Interviewer: The starting design is a nanobody against a Rhizobium RES family NAD+ phosphorylase.

Target: MDLDPKELIFGRPGHTFINAAFTYTRPGGNRFNDDERGAWYCAFQTKTALAEVSFHLTRELEAINRFENVTDYAELMADFVGQFHDLRGKDFATDPSLSADPMVAYPAGQALAKWLRKEKDSPGLIYPSVRSIGGTCLVAFHPSLVQNLRQGAIWRLEWQGTPKPEITRL

Nanobody: DVQLQESGGGLVQAGGSLRLSCAASGSISSLDFMGWWRQAPGKEREFVARIIGEDNTFLADSVKGRFTISIDSAENTLALQMNRLKPEDTAVYYCFAFLFRGYWGQGTQVTVSS

Predicted starting complex, target first:
Amino acid sequence: MDLDPKELIFGRPGHTFINAAFTYTRPGGNRFNDDERGAWYCAFQTKTALAEVSFHLTRELEAINRFENVTDYAELMADFVGQFHDLRGKDFATDPSLSADPMVAYPAGQALAKWLRKEKDSPGLIYPSVRSIGGTCLVAFHPSLVQNLRQGAIWRLEWQGTPKPEITRL
Amino acid sequence: DVQLQESGGGLVQAGGSLRLSCAASGSISSLDFMGWWRQAPGKEREFVARIIGEDNTFLADSVKGRFTISIDSAENTLALQMNRLKPEDTAVYYCFAFLFRGYWGQGTQVTVSS
């Protein structure tokens, strides 16, 4: 576990959601974290966040070969202050960490993020969404960076036999 | 602000070698990382190699085993050793440095004749 329990936050609205994102990791991690330390992933636009969530849950449904599912997601909104490393830029899009293929992106992105967090004191990254053209994502490397957490709309994602969900605002 | 200047490009026959160099305006050790991209005529700029620190390297599949990326801290330069060059390696090669965001050199032409 590459997360020190002293990094966890308390006494802030939503702290359990924040701490969980850093504590509970998936096998093999994600684009910018390994499975020993989590991170907070978010997007600057709701449609981008929905595209990212849809992709990940569709992959889980593919793994069990069943596309019958209804999942409700609460939109959580937060603020971030700091000098984030900015991976946006048309020509930088071919960096391996920004590949749409997790088999390419995860090794490259996890190595880059770990170096920036540990050796360069990076608070996190701003990067283009590979799932939503024109969308922008942010990953925060520390629980304390997630501020003013509040709930927005609730969105229902419903798969009815195909890998493309119907998305409705509740 | 980071300024980058490439050198070492030129015309070479297939199977030959070239060594590209990139000088940075400030200390390379203060940068987050560096790398090389290339752009062939009519194509998008594509990743070639990057180096994190002095020994964490990533290379594109098309150049693995032929290209080596390195940093010379004493000379404050980034290098790309290109061996067994092929005509499809013909492109403008751009030095890249990252310091919170990306910075690009002006590029150096590499032309590989058959």

How does it sit?

Designer: Both its CDR loops and its framework meet the target. Binder Phe33, Trp37 and Phe96 gather around target Phe92, and binder Arg50 forms a salt bridge with target Asp95. CDR1 and CDR2 reach the helix carrying target Leu112 and Trp115, while CDR3 lies along target His85 to Leu87. Numbering is sequential along each chain, not by antibody convention. Every structure and binding outcome here is predicted, not measured.

Interviewer: What happens with aspartate 32 to tyrosine in CDR1, plus isoleucine 52 to lysine in CDR2?

Designer: The variant ranks far worse, with no reliable placement. Originally, Asp32 hydrogen-bonds to target His85, and Ile52 rests on target Leu112 and Trp115. Added bulk or a charge against that hydrophobic patch could be responsible.

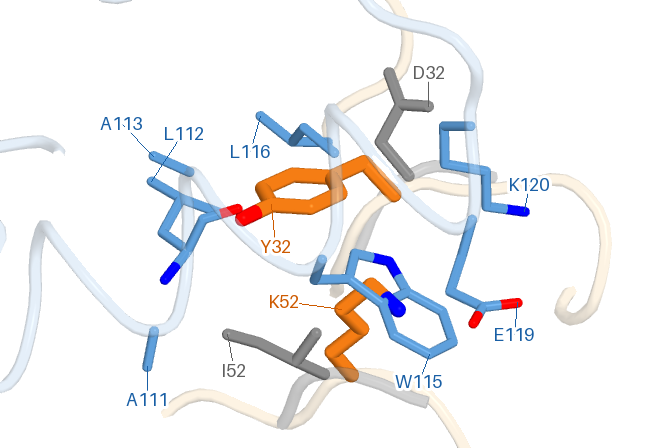
Aspartate 32 to tyrosine and isoleucine 52 to lysine, overlaid on the earlier pose, with old side chains gray, new ones orange and target residues, including Leu112 and Trp115, blue. In every panel, a dashed line is a polar contact in that particular model; the description keeps to bonds found in a majority of the models.

Interviewer: And phenylalanine 33 to leucine in CDR1, with arginine 50 to tyrosine in CDR2?

Designer: It ranks worse. Leu33 loses target Phe92 and only grazes Leu112. Tyr50 meets target Pro96, giving up the Asp95 salt bridge and a hydrogen bond to the Ala108 backbone. Either mutation could contribute.

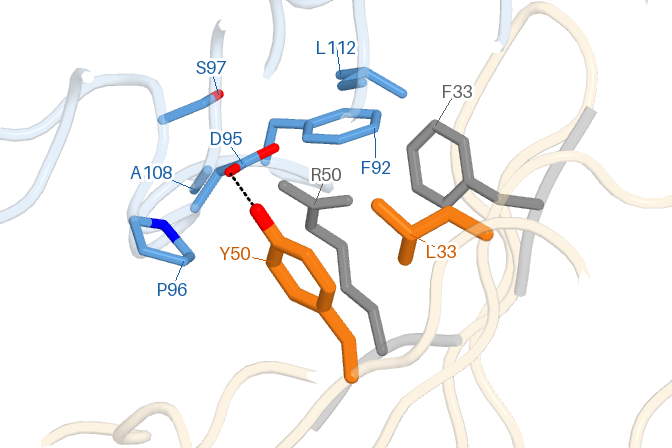
Phenylalanine 33 to leucine and arginine 50 to tyrosine, near target Phe92, Asp95 and Pro96.

Interviewer: What about arginine 50 to isoleucine?

Designer: That is predicted to diminish binding greatly, and no dependable pose emerges. A short hydrocarbon cannot supply arginine's charge or hydrogen bonds, which probably explains it.

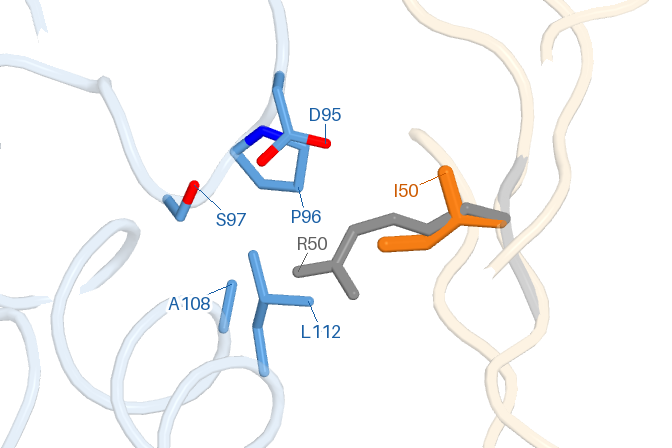
Arginine 50 to isoleucine, overlaid on the earlier pose near target Asp95 and Ala108.

Interviewer: Aspartate 32 to phenylalanine?

Designer: It ranks far worse than the start, and its placement is uncertain. The ring cannot keep the hydrogen bond to target His85 and may crowd the site.

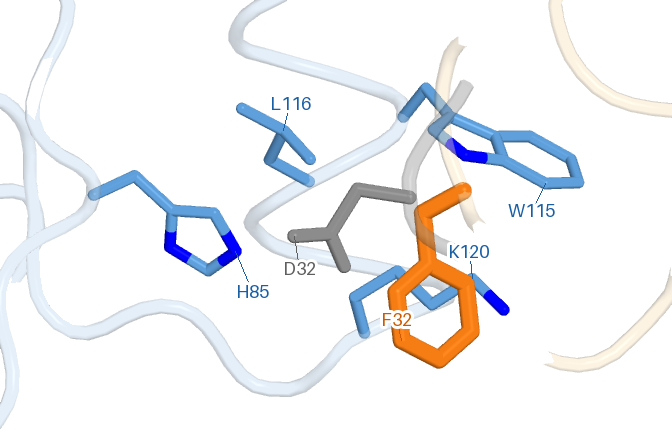
Aspartate 32 to phenylalanine, overlaid on the earlier pose near target His85 and Leu116.

Interviewer: How about isoleucine 52 to valine with asparagine 56 to threonine, both in CDR2?

Designer: The pair ranks better and becomes the best design so far. Valine keeps target Trp115 but releases Leu112, while residue 56 still only brushes target Ala111. These contacts don't explain the gain, and neither mutation can be credited alone.

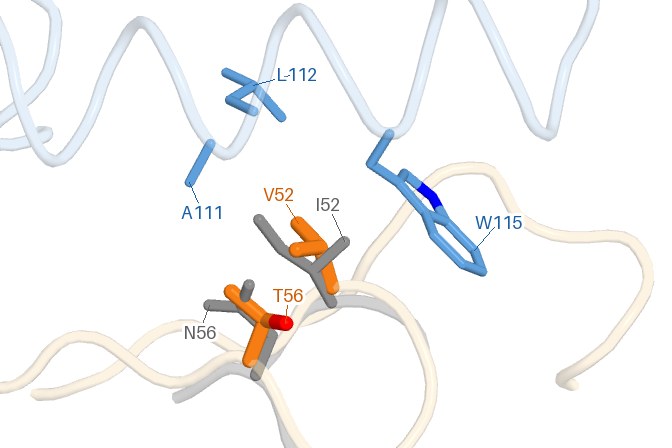
Isoleucine 52 to valine and asparagine 56 to threonine, near target Ala111, Leu112 and Trp115.

Interviewer: On that background, phenylalanine 33 to leucine alone?

Designer: Predicted binding diminishes sharply. Leucine keeps target Phe92 but loses Leu112, and framework Arg45 loses its salt bridge to target Asp91. The larger ring seems necessary to span both hydrophobic residues.

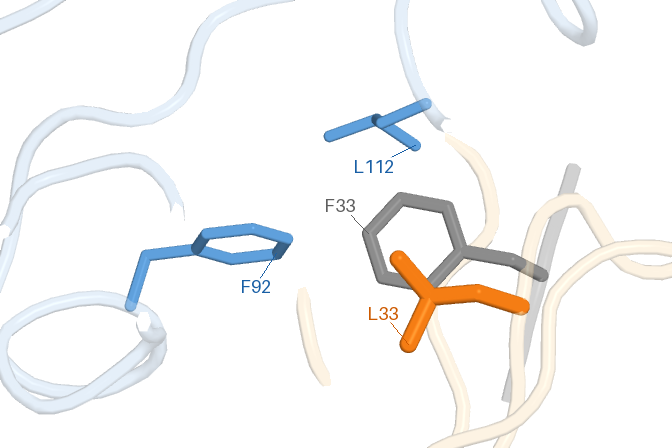
Phenylalanine 33 to leucine, beside target Phe92 and Leu112.

Interviewer: What does aspartate 32 to asparagine do?

Designer: It ranks far worse. Asparagine lies against target Leu116 and Lys120, without the His85 hydrogen bond. Since the size hardly changes, aspartate's charge or hydrogen-bonding pattern probably matters.

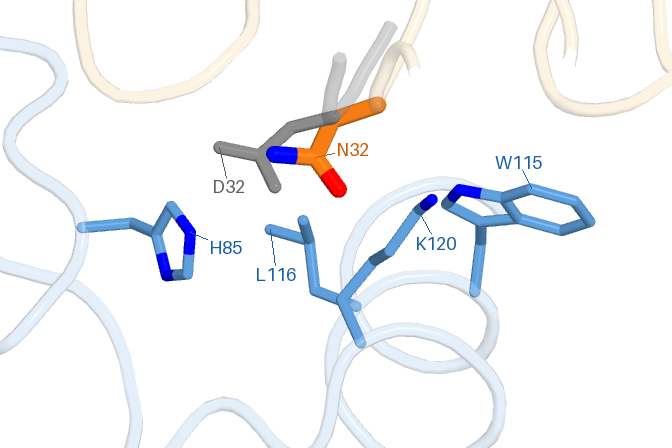
Aspartate 32 to asparagine, near target His85, Leu116 and Lys120.

Interviewer: And aspartate 32 to glycine with valine 52 to threonine?

Designer: This variant also ranks far worse. Glycine abandons target His85 and Leu116, whereas threonine preserves the contact with target Trp115. That points toward position 32, though threonine's polarity may contribute.

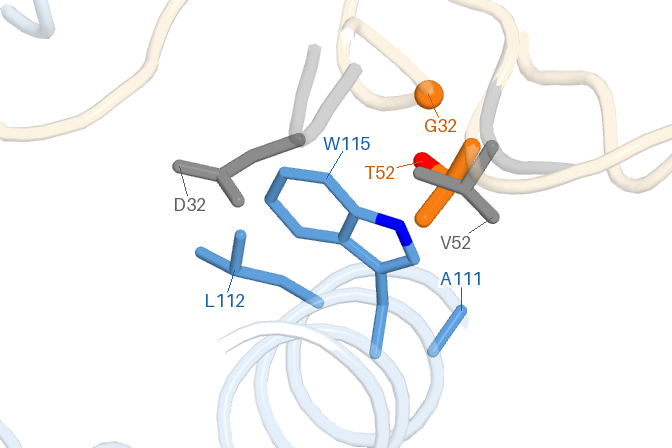
Aspartate 32 to glycine and valine 52 to threonine near target Trp115, with the old binder overlaid on the new pose.

Interviewer: Phenylalanine 33 to aspartate?

Designer: Binding is predicted to diminish greatly, with no trustworthy pose. A small charged group presumably makes a poor substitute for the ring between target Phe92 and Leu112.

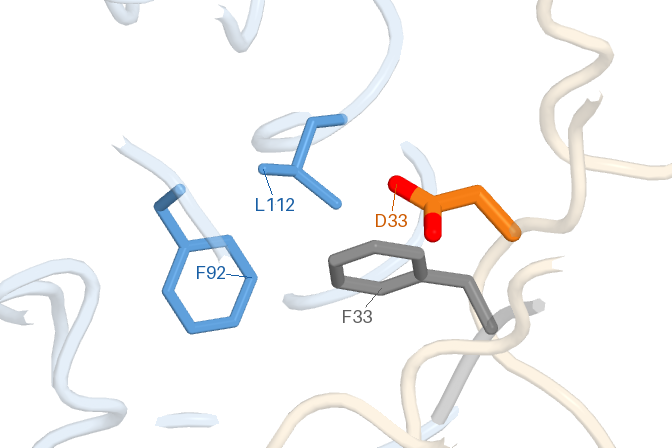
Phenylalanine 33 to aspartate, with target Phe92 and Leu112.

Interviewer: In CDR3, what about phenylalanine 100 to tryptophan?

Designer: It is predicted to boost binding and is carried forward. Tryptophan retains contact with target Gln83 and His85 and the backbone-to-backbone hydrogen bond with Asp86. Its broader ring also reaches target Phe84 and Pro123, though that need not be the cause of the gain.

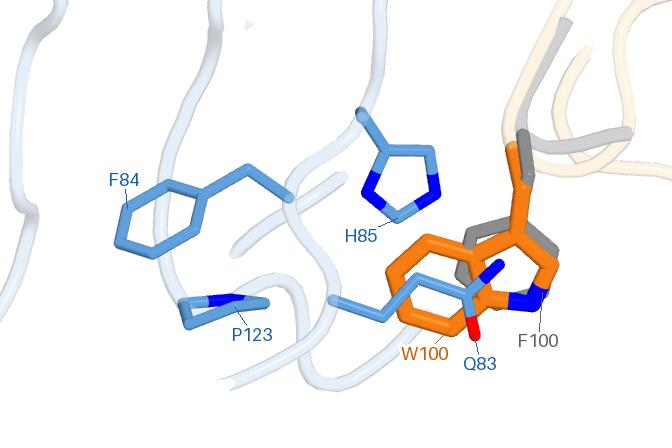
Phenylalanine 100 to tryptophan, among target Gln83, Phe84, His85 and Pro123.

Interviewer: Leucine 31 to lysine in CDR1, together with arginine 50 to lysine?

Designer: Together they rank far worse. Lys31 gains a salt bridge to target Glu119, and Lys50 keeps the one to Asp95. However, position 50 loses target Leu112 and the Ala108 backbone, and binder Asp32 loses its bond to target His85. Charge alone may not replace arginine's branched, hydrogen-bonding tip, but the mutations aren't separated.

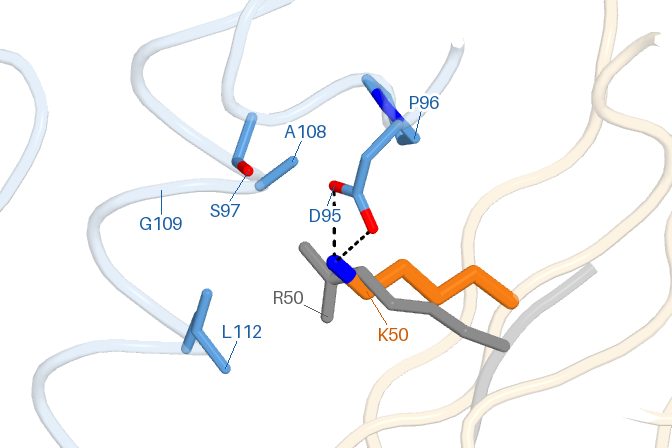
Arginine 50 to lysine, near target Asp95, Ala108 and Leu112.

Interviewer: How does phenylalanine 98 to histidine fare in CDR3?

Designer: It ranks better and joins the best design so far. Histidine still sits against target His85 and Leu87, and now hydrogen-bonds to the Asp86 backbone. Binder Phe33 also gains target Leu87. A polar ring plausibly suits this loop by offering both a flat surface and a hydrogen-bond partner.

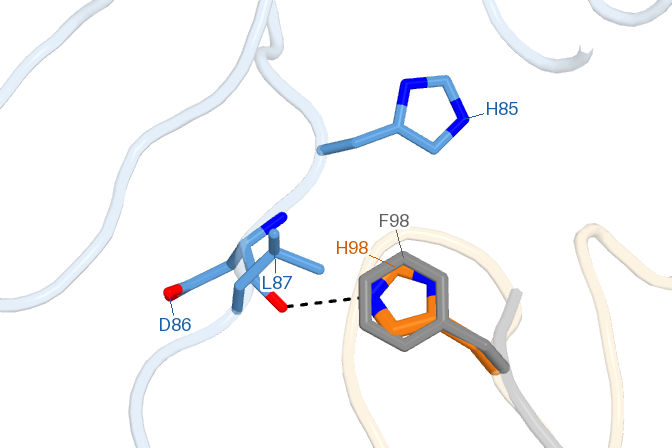
Phenylalanine 98 to histidine, beside target His85, Asp86 and Leu87.

Interviewer: And arginine 50 to tyrosine with phenylalanine 96 to histidine in CDR3?

Designer: That ranks far worse and cannot be placed reliably. It removes the charge facing target Asp95 and makes a partner of target Phe92 more polar. Either could hurt.

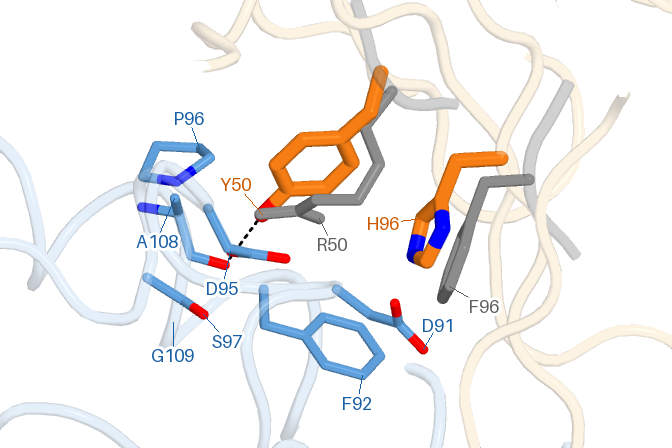
Arginine 50 to tyrosine and phenylalanine 96 to histidine, near target Phe92 and Asp95.

Interviewer: Serine 29 to asparagine in CDR1, plus glycine 53 to threonine in CDR2?

Designer: The ranking is about the same, so neither is kept. Residue 29 bonds to target Lys120 through its backbone, which asparagine preserves. Threonine makes fuller contact with target Trp115, without evident benefit to the pair.

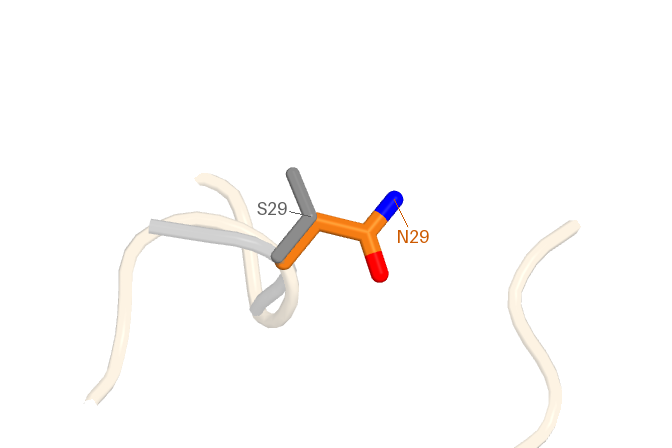
Serine 29 to asparagine, with no target residue close enough to draw.

Interviewer: What about aspartate 32 to tyrosine by itself?

Designer: It ranks far worse, leaving the pose unresolved. So tyrosine is unfavorable even without lysine at 52, probably because the carboxylate facing target His85 is gone.

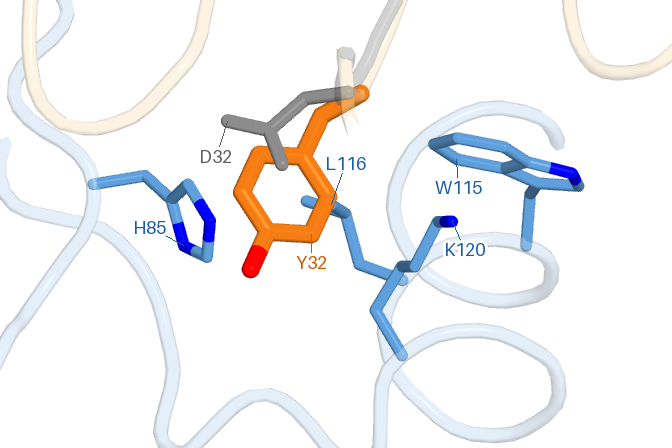
Aspartate 32 to tyrosine, near target His85, Trp115 and Leu116.

Interviewer: And tryptophan 100 to asparagine?

Designer: Predicted binding is essentially unchanged, and tryptophan stays. Asparagine loses the ring's contacts but keeps the backbone bond to target Asp86. That bond may be what matters here, and extra packing alone doesn't explain tryptophan's earlier gain.

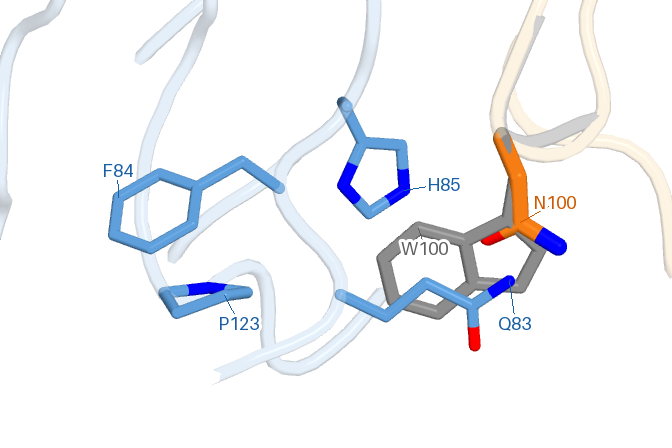
Tryptophan 100 to asparagine, near target Gln83, Phe84, His85 and Pro123.

Interviewer: Which design is best overall?

Designer: The one combining isoleucine 52 to valine, asparagine 56 to threonine, phenylalanine 98 to histidine and phenylalanine 100 to tryptophan. It ranks far better than the start, with a confidently predicted interface.

Its sequence: DVQLQESGGGLVQAGGSLRLSCAASGSISSLDFMGWWRQAPGKEREFVARIVGEDTTFLADSVKGRFTISIDSAENTLALQMNRLKPEDTAVYYCFAHLWRGYWGQGTQVTVSS

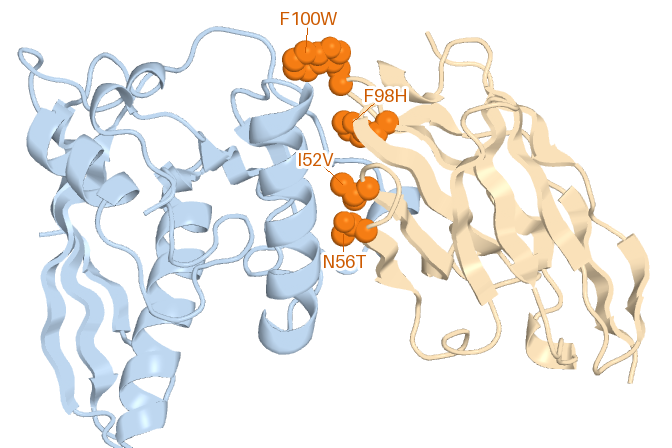
The whole final complex, with the target pale blue, the binder pale orange and side chains that differ from the start as orange spheres.

Interviewer: So what does this target want from a binder?

Designer: The predictions favor aspartate at 32 facing target His85, phenylalanine at 33 spanning target Phe92 and Leu112, and arginine at 50 linking target Asp95 with the Ala108 backbone. Framework Trp37, Arg45 and Phe47 also line the target loop around Phe92, although no variant probes them.

At 98, they favor a ring that can hydrogen-bond to the target backbone. Valine at 52 and threonine at 56 are favored as a pair, while position 100 accepts tryptophan or asparagine with its backbone bond intact.

They argue against neutral replacements at 32, even of similar size, smaller or charged side chains at 33, and giving up arginine at 50.